# Side-chain substitutions in a minibinder for a Mesonia BLUF protein

The surface this binder covers has two parts: a stretch of beta strands carrying leucine, isoleucine and phenylalanine, and a neighbouring helix that mixes hydrophobic side chains with charged ones. It belongs to a Mesonia protein of the BLUF family (sensors of blue light using FAD). The binder, a 74-residue miniprotein, meets it with its second and third helices. All structures here are modeled, so every effect on binding is a prediction rather than a measurement.

Target sequence: MRHAICYLSNSNLNFTKEEILKLLIATQEKYEKRNIKGVFLYSERNVFQIIEGETKEVLALWEEKQNDKRHKNIIKIFEEELKTSPFDSYICEYISDDDKFNTEKVNRLHHHLRLLEDKPRNAAEEILKLFLKSR

Starting binder: LSERQKLKEEIKNMPSAIAQFFSGMLKKDNPEVEEELVSLLRAVAEYYRDSLGELDIAEELEEIADLVEEIAKQ

Co-folded model of the target and the binder:
């Protein structure tokens, strides 16, 4: 049985762009080894994350996040049990207000989120819009 | 203080982690952000109320949504 948790949070740390990119690469590699799929978005200390995978692994990660002092203001948006994975991979993106975040990356994120069922997909699409516009 | 700023300060002064997170998304005056945030807050409140049974959190999310909606009318 698979499980998905979607949440928002704030970073306690003011990372440089280079530090964020290194964190995203390391996170993607770690989660793929654990067969965790979903998305991680970071913008101006705002974190949006969906973690999806085997139920026991997802619940263990969720507890790790609750104890991670690098994050605060943690808000669970939805949580679901799933029969099959709606994701092919774990995608990590840094969203900035400059031109570096291109249309292809945004389209890939939208495509990735379209694999969700209607309610979680609508919530995730709204959060993506907020991250792109609140810049 | 303008009415918009008074309402933003009201959200910022709410003691919860939820209010603290969403107050940060209102730094700029942007009607599209305000409209989308109201929609998101109400959807999340419905989820907390109906799926999680967290009625106090759902009510707080609705209160924040009401304040953002009032900001949008200014």
């Amino acid at each position: 049985m698979r499980h998905a948790i979607c949440y928002l949070s704030n970073s306690n740390l003011n990372f440089t762009k280079e530090e964020i990119l290194k964190l995203l690469i390391a996170t993607q590699e770690k989660y793929e080894k654990r067969n965790i799929k979903g998305v991680f978005l970071y913008s101006e200390r705002n974190v949006f994350q969906i973690i999806e995978g085997e139920t026991k692994e997802v619940l263990a990660l969720w507890e790790e996040k609750q104890n991670d002092k690098r994050h605060k203001n943690i808000i669970k948006i939805f949580e679901e049990e799933l029969k099959t994975s709606p994701f092919d991979s774990y995608i990590c993106e840094y969203i900035s207000d400059d031109d570096k975040f291109n249309t292809e990356k945004v389209n890939r994120l939208h495509h990735h989120l379209r694999l969700l069922e209607d309610k979680p997909r609508n919530a995730a699409e709204e959060i993506l819009k907020l991250f792109l516009k609140s810049r | 203080l303008s009415e918009r700023q008074k309402l933003k300060e009201e959200i910022k002064n709410m003691p919860s982690a939820i209010a603290q997170f969403f107050s940060g998304m209102l730094k700029k005056d942007n009607p599209e952000v305000e409209e989308e945030l109201v929609s998101l807050l109400r959807a999340v409140a419905e989820y907390y109320r109906d799926s999680l049974g967290e009625l106090d959190i759902a009510e707080e999310l609705e209160e924040i949504a009401d304040l953002v909606e009032e900001i949008a009318k200014q």

Each step makes one substitution in the reference, meaning the best-ranked binder so far. Only a predicted gain is carried forward.

## 1. V to Y at position 44

Changing V to Y at position 44, in the binder's third helix, gives a predicted loss. The valine rests against the target's I77, while the tyrosine cannot be placed reliably. Its ring may be too large for the space, though no dependable contacts confirm this. Valine stays.

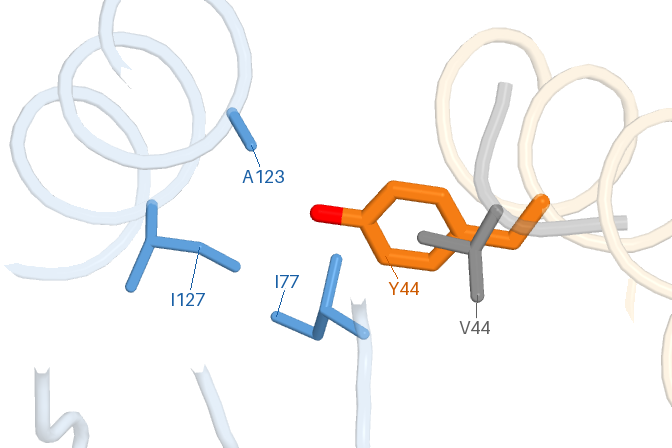
V to Y at position 44, with the old side chain in gray, the new one in orange, and target residues I77, A123 and I127 in blue. Each close-up shows one of several predicted models, with close polar atoms joined by dashes; the discussion ignores those that don't recur across predictions.

## 2. E to Q at position 36

On the same helix, E to Q at position 36 leaves predicted binding about the same. Glutamate lies against the target's K129 and forms a salt bridge with its K133, but also sits near its negatively charged E126. Neutral glutamine gives up the bridge, hydrogen-bonds to E126, and touches K129 and L130. These effects plausibly cancel, and the reference keeps glutamate.

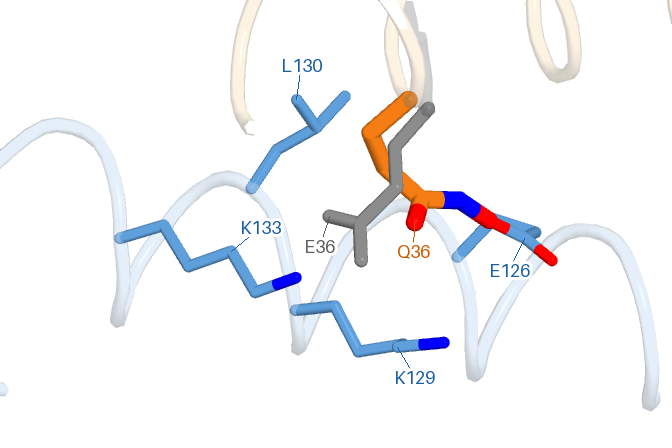
E to Q at position 36, with the target's E126, K129, L130 and K133.

## 3. A to R at position 17

In the second helix, A to R at position 17 makes no appreciable difference to the prediction. Both side chains touch N73 in a target loop, and the much longer arginine finds no additional partner. Alanine is retained.

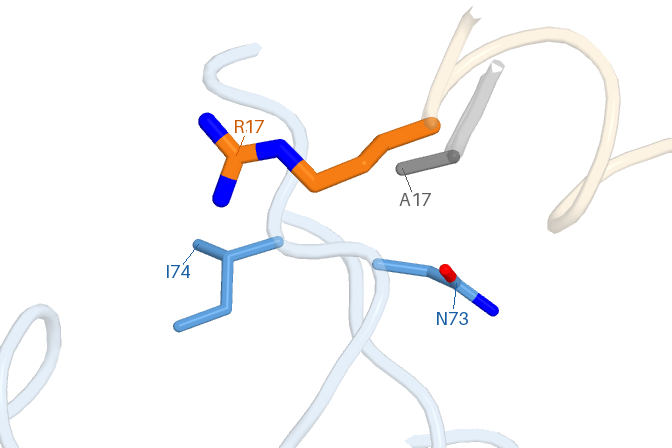
A to R at position 17, beside target residues N73 and I74.

## 4. V to W at position 33

The substitution V to W at position 33 is predicted to be neutral. From the third helix, valine meets the target's L130, K133 and S134, whereas tryptophan misses K133. Elsewhere, binder L40 gains contact with target L130, while binder M25 loses it and binder F22 leaves target L8. The large ring seems only to redistribute the packing, and it is not kept.

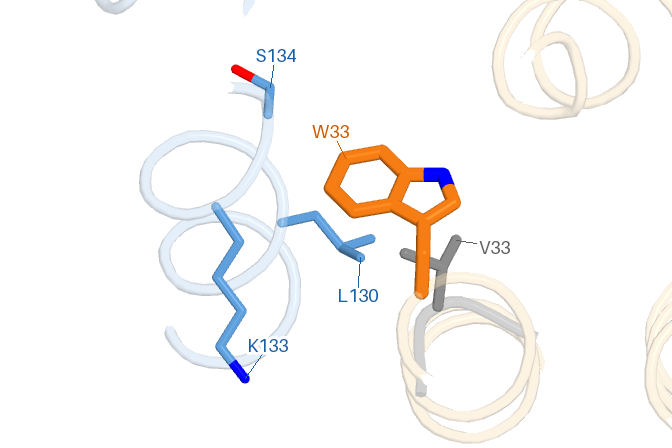
V to W at position 33, with target residues L130, K133 and S134.

## 5. F to Y at position 22

A predicted loss follows from F to Y at position 22, in the second helix. Phenylalanine sits against L8 and I75 on the target's strands, and the modeled position of tyrosine is uncertain. One possible reason is the cost of burying a polar hydroxyl among hydrophobic side chains. Phenylalanine remains.

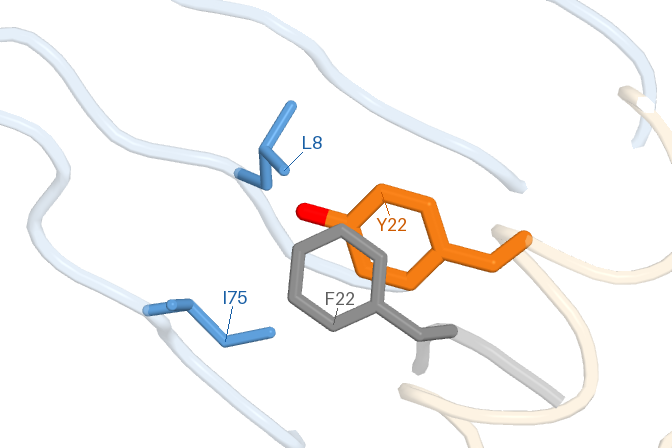
F to Y at position 22, near the target's L8 and I75.

## 6. Y to G at position 48

With Y to G at position 48, in the third helix, the prediction holds level. Tyrosine hydrogen-bonds to the backbone of target K76, while glycine makes no lasting contact. Binder M25 picks up target N46, which may compensate, or the hydrogen bond may simply be worth little. The reference is unchanged.

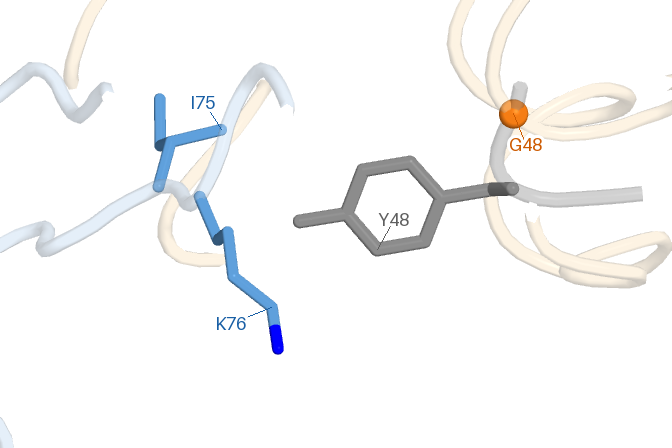
Y to G at position 48, with target residues I75 and K76.

## 7. K to H at position 27

Going from K to H at position 27 brings neither a predicted gain nor a loss. This second-helix lysine has no consistent target partner, and histidine only grazes the target's E44 and S134. The position appears peripheral, and lysine stays.

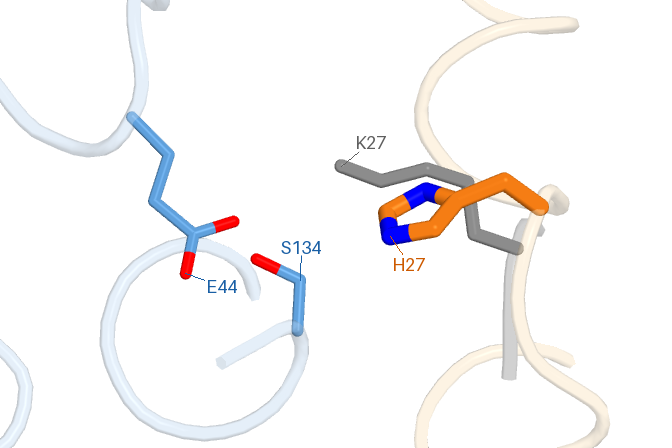
K to H at position 27, with the target's E44 and S134.

## 8. M to F at position 25

M to F at position 25, also in the second helix, produces a predicted gain. Methionine touches L130 and F131 on the target helix. Phenylalanine keeps both and also reaches the target's N46 and S134, suggesting that a broad, rigid ring fills this space better than a flexible chain. This variant becomes the reference.

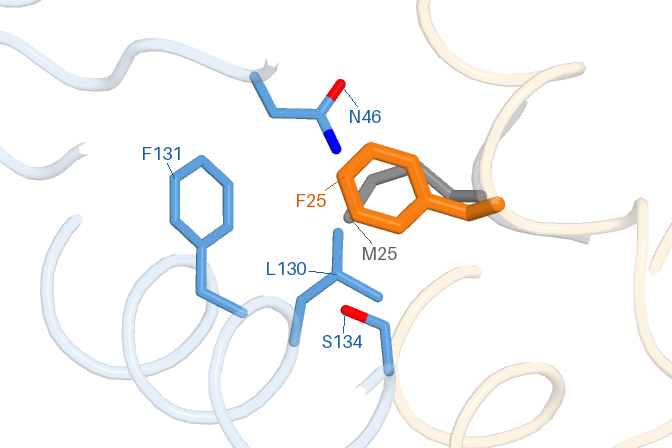
M to F at position 25, among target residues N46, L130, F131 and S134.

## 9. I to R at position 18

Switching I to R at position 18 yields a predicted gain. Both residues lean from the second helix onto the target's I75, arginine presumably through the hydrocarbon part of its side chain. The contacts do not explain the improvement. R18 joins F25 in the reference.

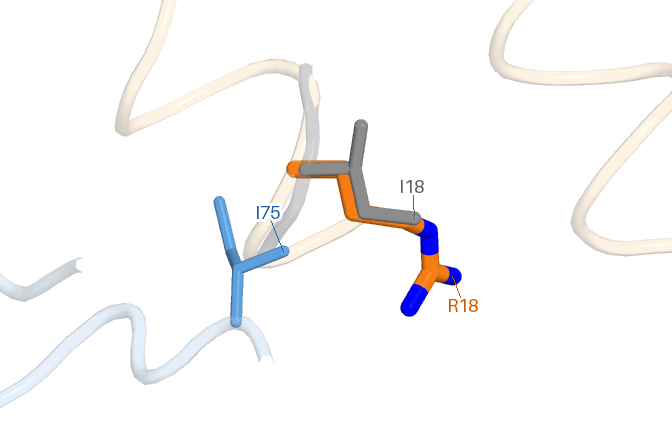
I to R at position 18, next to target residue I75.

## 10. F to Y at position 22

Made in the updated reference, F to Y at position 22 again gives a predicted loss. Here phenylalanine touches target L8, and tyrosine touches both L8 and I75. However, binder F21 trades target N46 for N73, and binder Y47 loses target I77. Accommodating the hydroxyl may disturb the surrounding fit, and the substitution is dropped.

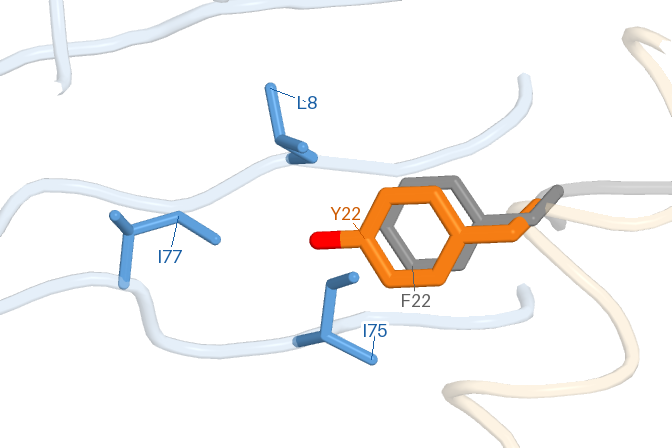
F to Y at position 22, with the target's L8, I75 and I77.

## 11. E to D at position 36

Shortening the side chain, E to D at position 36, results in a predicted loss. In this reference, glutamate lies along the target's E126, K129 and L130 and pairs with its K133. Aspartate forms salt bridges with both lysines, but loses that packing and remains near the like charge of E126. Binder F21 also leaves target N46. The added bridge apparently cannot make up for the poorer fit, so glutamate stays.

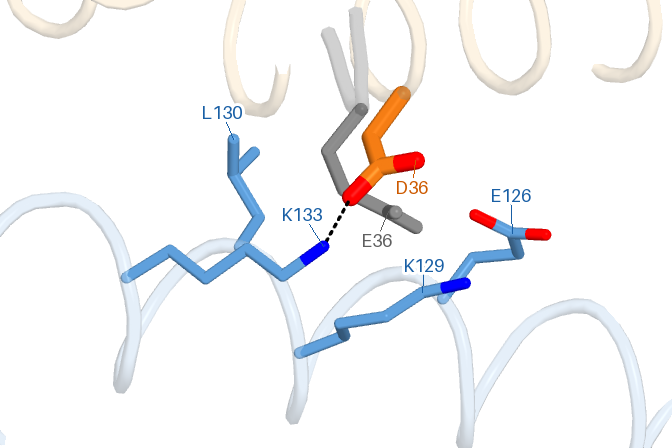
E to D at position 36, with target residues E126, K129, L130 and K133.

## 12. E to K at position 36

Reversing the charge, E to K at position 36, causes a large predicted loss. Lysine forms a salt bridge with target E126 but gives up glutamate's packing and its bridge to target K133, which pairs with binder E32 instead. Binder Y47 also loses its hydrogen bond to the backbone of target E79. Together with the glutamine and aspartate results, this suggests that glutamate's length and shape matter more than any single charge pair. Lysine is not kept.

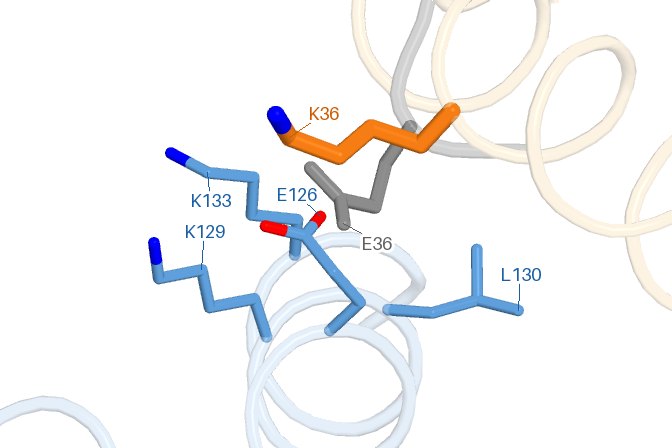
E to K at position 36, facing the target's E126, K129, L130 and K133.

## 13. L to A at position 40

For L to A at position 40, in the third helix, the outcome is a large predicted gain. Leucine touches the target's E126 and I127, and alanine only E126. The second helix, though, now reaches further: binder F21 meets target F131, and binder F22 meets target I127 and L130.

Removing bulk probably lets these rings settle against the target helix. That seems to outweigh losing binder E36's salt bridge to target K133 and binder Y47's contact with target I77. A40 enters the reference.

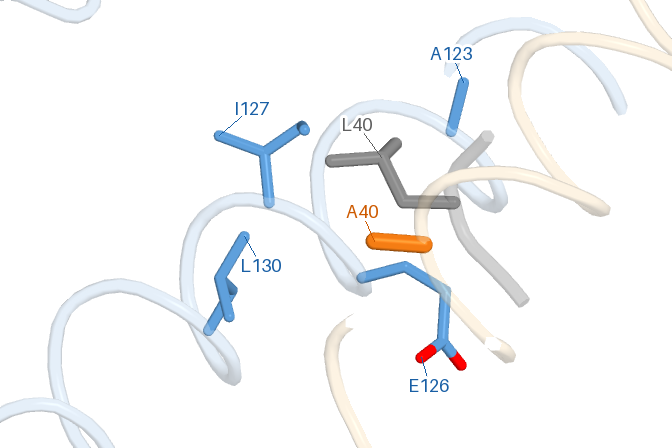
L to A at position 40, with target residues A123, E126, I127 and L130.

## 14. A to I at position 40

A large predicted loss comes with A to I at position 40. Isoleucine adds the target's I127 and L130 to alanine's contact with E126, and the E36 bridge and Y47 contact that the binder just gave up both return. But binder F21 and F22 lose their new hold on the target helix. Like leucine, isoleucine appears to make its own contacts at the rings' expense. Alanine remains.

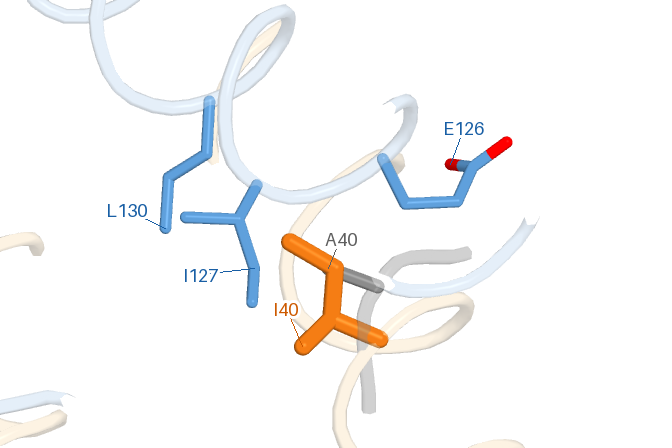
A to I at position 40, against the target's E126, I127 and L130.

## 15. F to L at position 22

Changing F to L at position 22 leads to a large predicted loss. Phenylalanine spans the target's L8, I127 and L130, while leucine holds no stable contact, and binder F21 also loses target F131. Hydrophobicity alone seems insufficient without the ring's reach. The reference keeps phenylalanine.

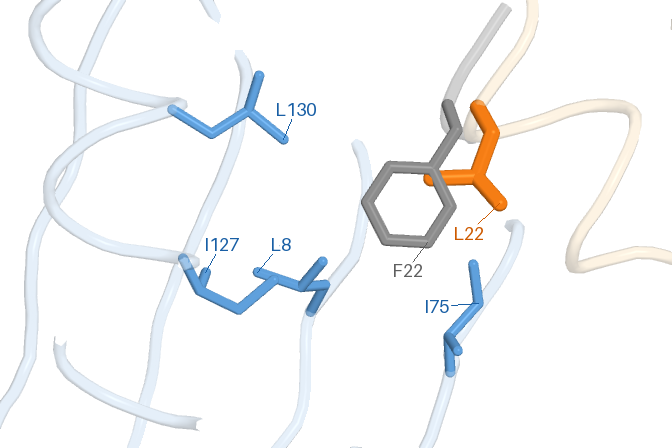
F to L at position 22, with target residues L8, I75, I127 and L130.

## 16. S to R at position 39

S to R at position 39, in the third helix, leaves the prediction essentially unchanged. Serine just brushes target E126. Arginine puts a positive charge near target K133, while binder E36 regains its salt bridge to that lysine. Repulsion and attraction may offset each other, and serine stays.

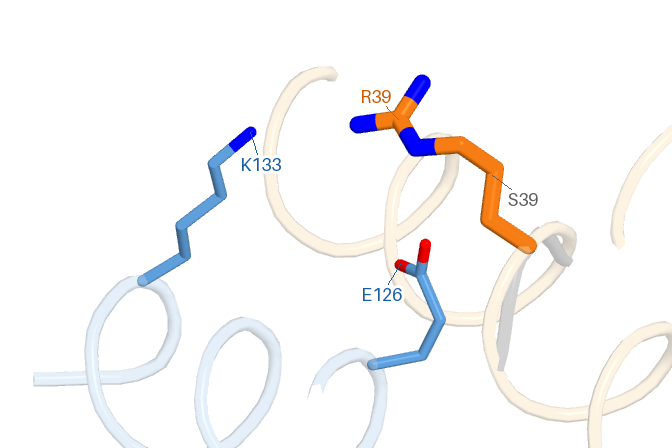
S to R at position 39, near the target's E126 and K133.

## The best-ranked design

The variant from step 13 ranks highest, with a large predicted gain over the start. It carries I to R at position 18, M to F at position 25, and L to A at position 40, and its interface is modeled with confidence.

Final binder: LSERQKLKEEIKNMPSARAQFFSGFLKKDNPEVEEELVSALRAVAEYYRDSLGELDIAEELEEIADLVEEIAKQ

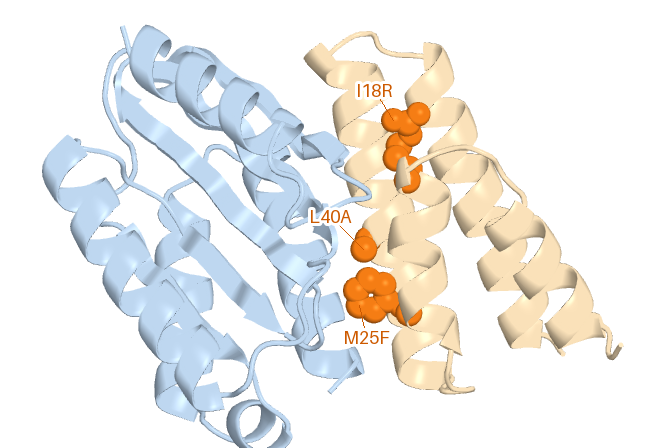
The whole final complex, with the target in pale blue, the binder in pale orange, and side chains that differ from the start as orange spheres.

## What this target wants from a binder

The predictions favor a cluster of phenylalanines on the binder's second helix. F21 covers the target's strands and reaches its F131, F22 links the target's L8 to I127 and L130, and F25 lies against the target's L130, F131 and S134. At position 22, both tyrosine and leucine fare worse. Arginine outranks isoleucine at position 18, for reasons that remain unclear.

On the third helix, the predictions favor a small residue at position 40, apparently to leave room for the rings, and valine over tyrosine at position 44. Position 36 suits glutamate, or glutamine in the starting design, rather than aspartate or lysine. Binder Y47 hydrogen-bonds to the target's E80 and the backbone of E79, though no substitution tests its value. Positions 17, 27, 33, 39 and 48 each tolerate the one alternative tried. More broadly, the models argue against adding bulk or a salt bridge at one position when it costs the packing around it.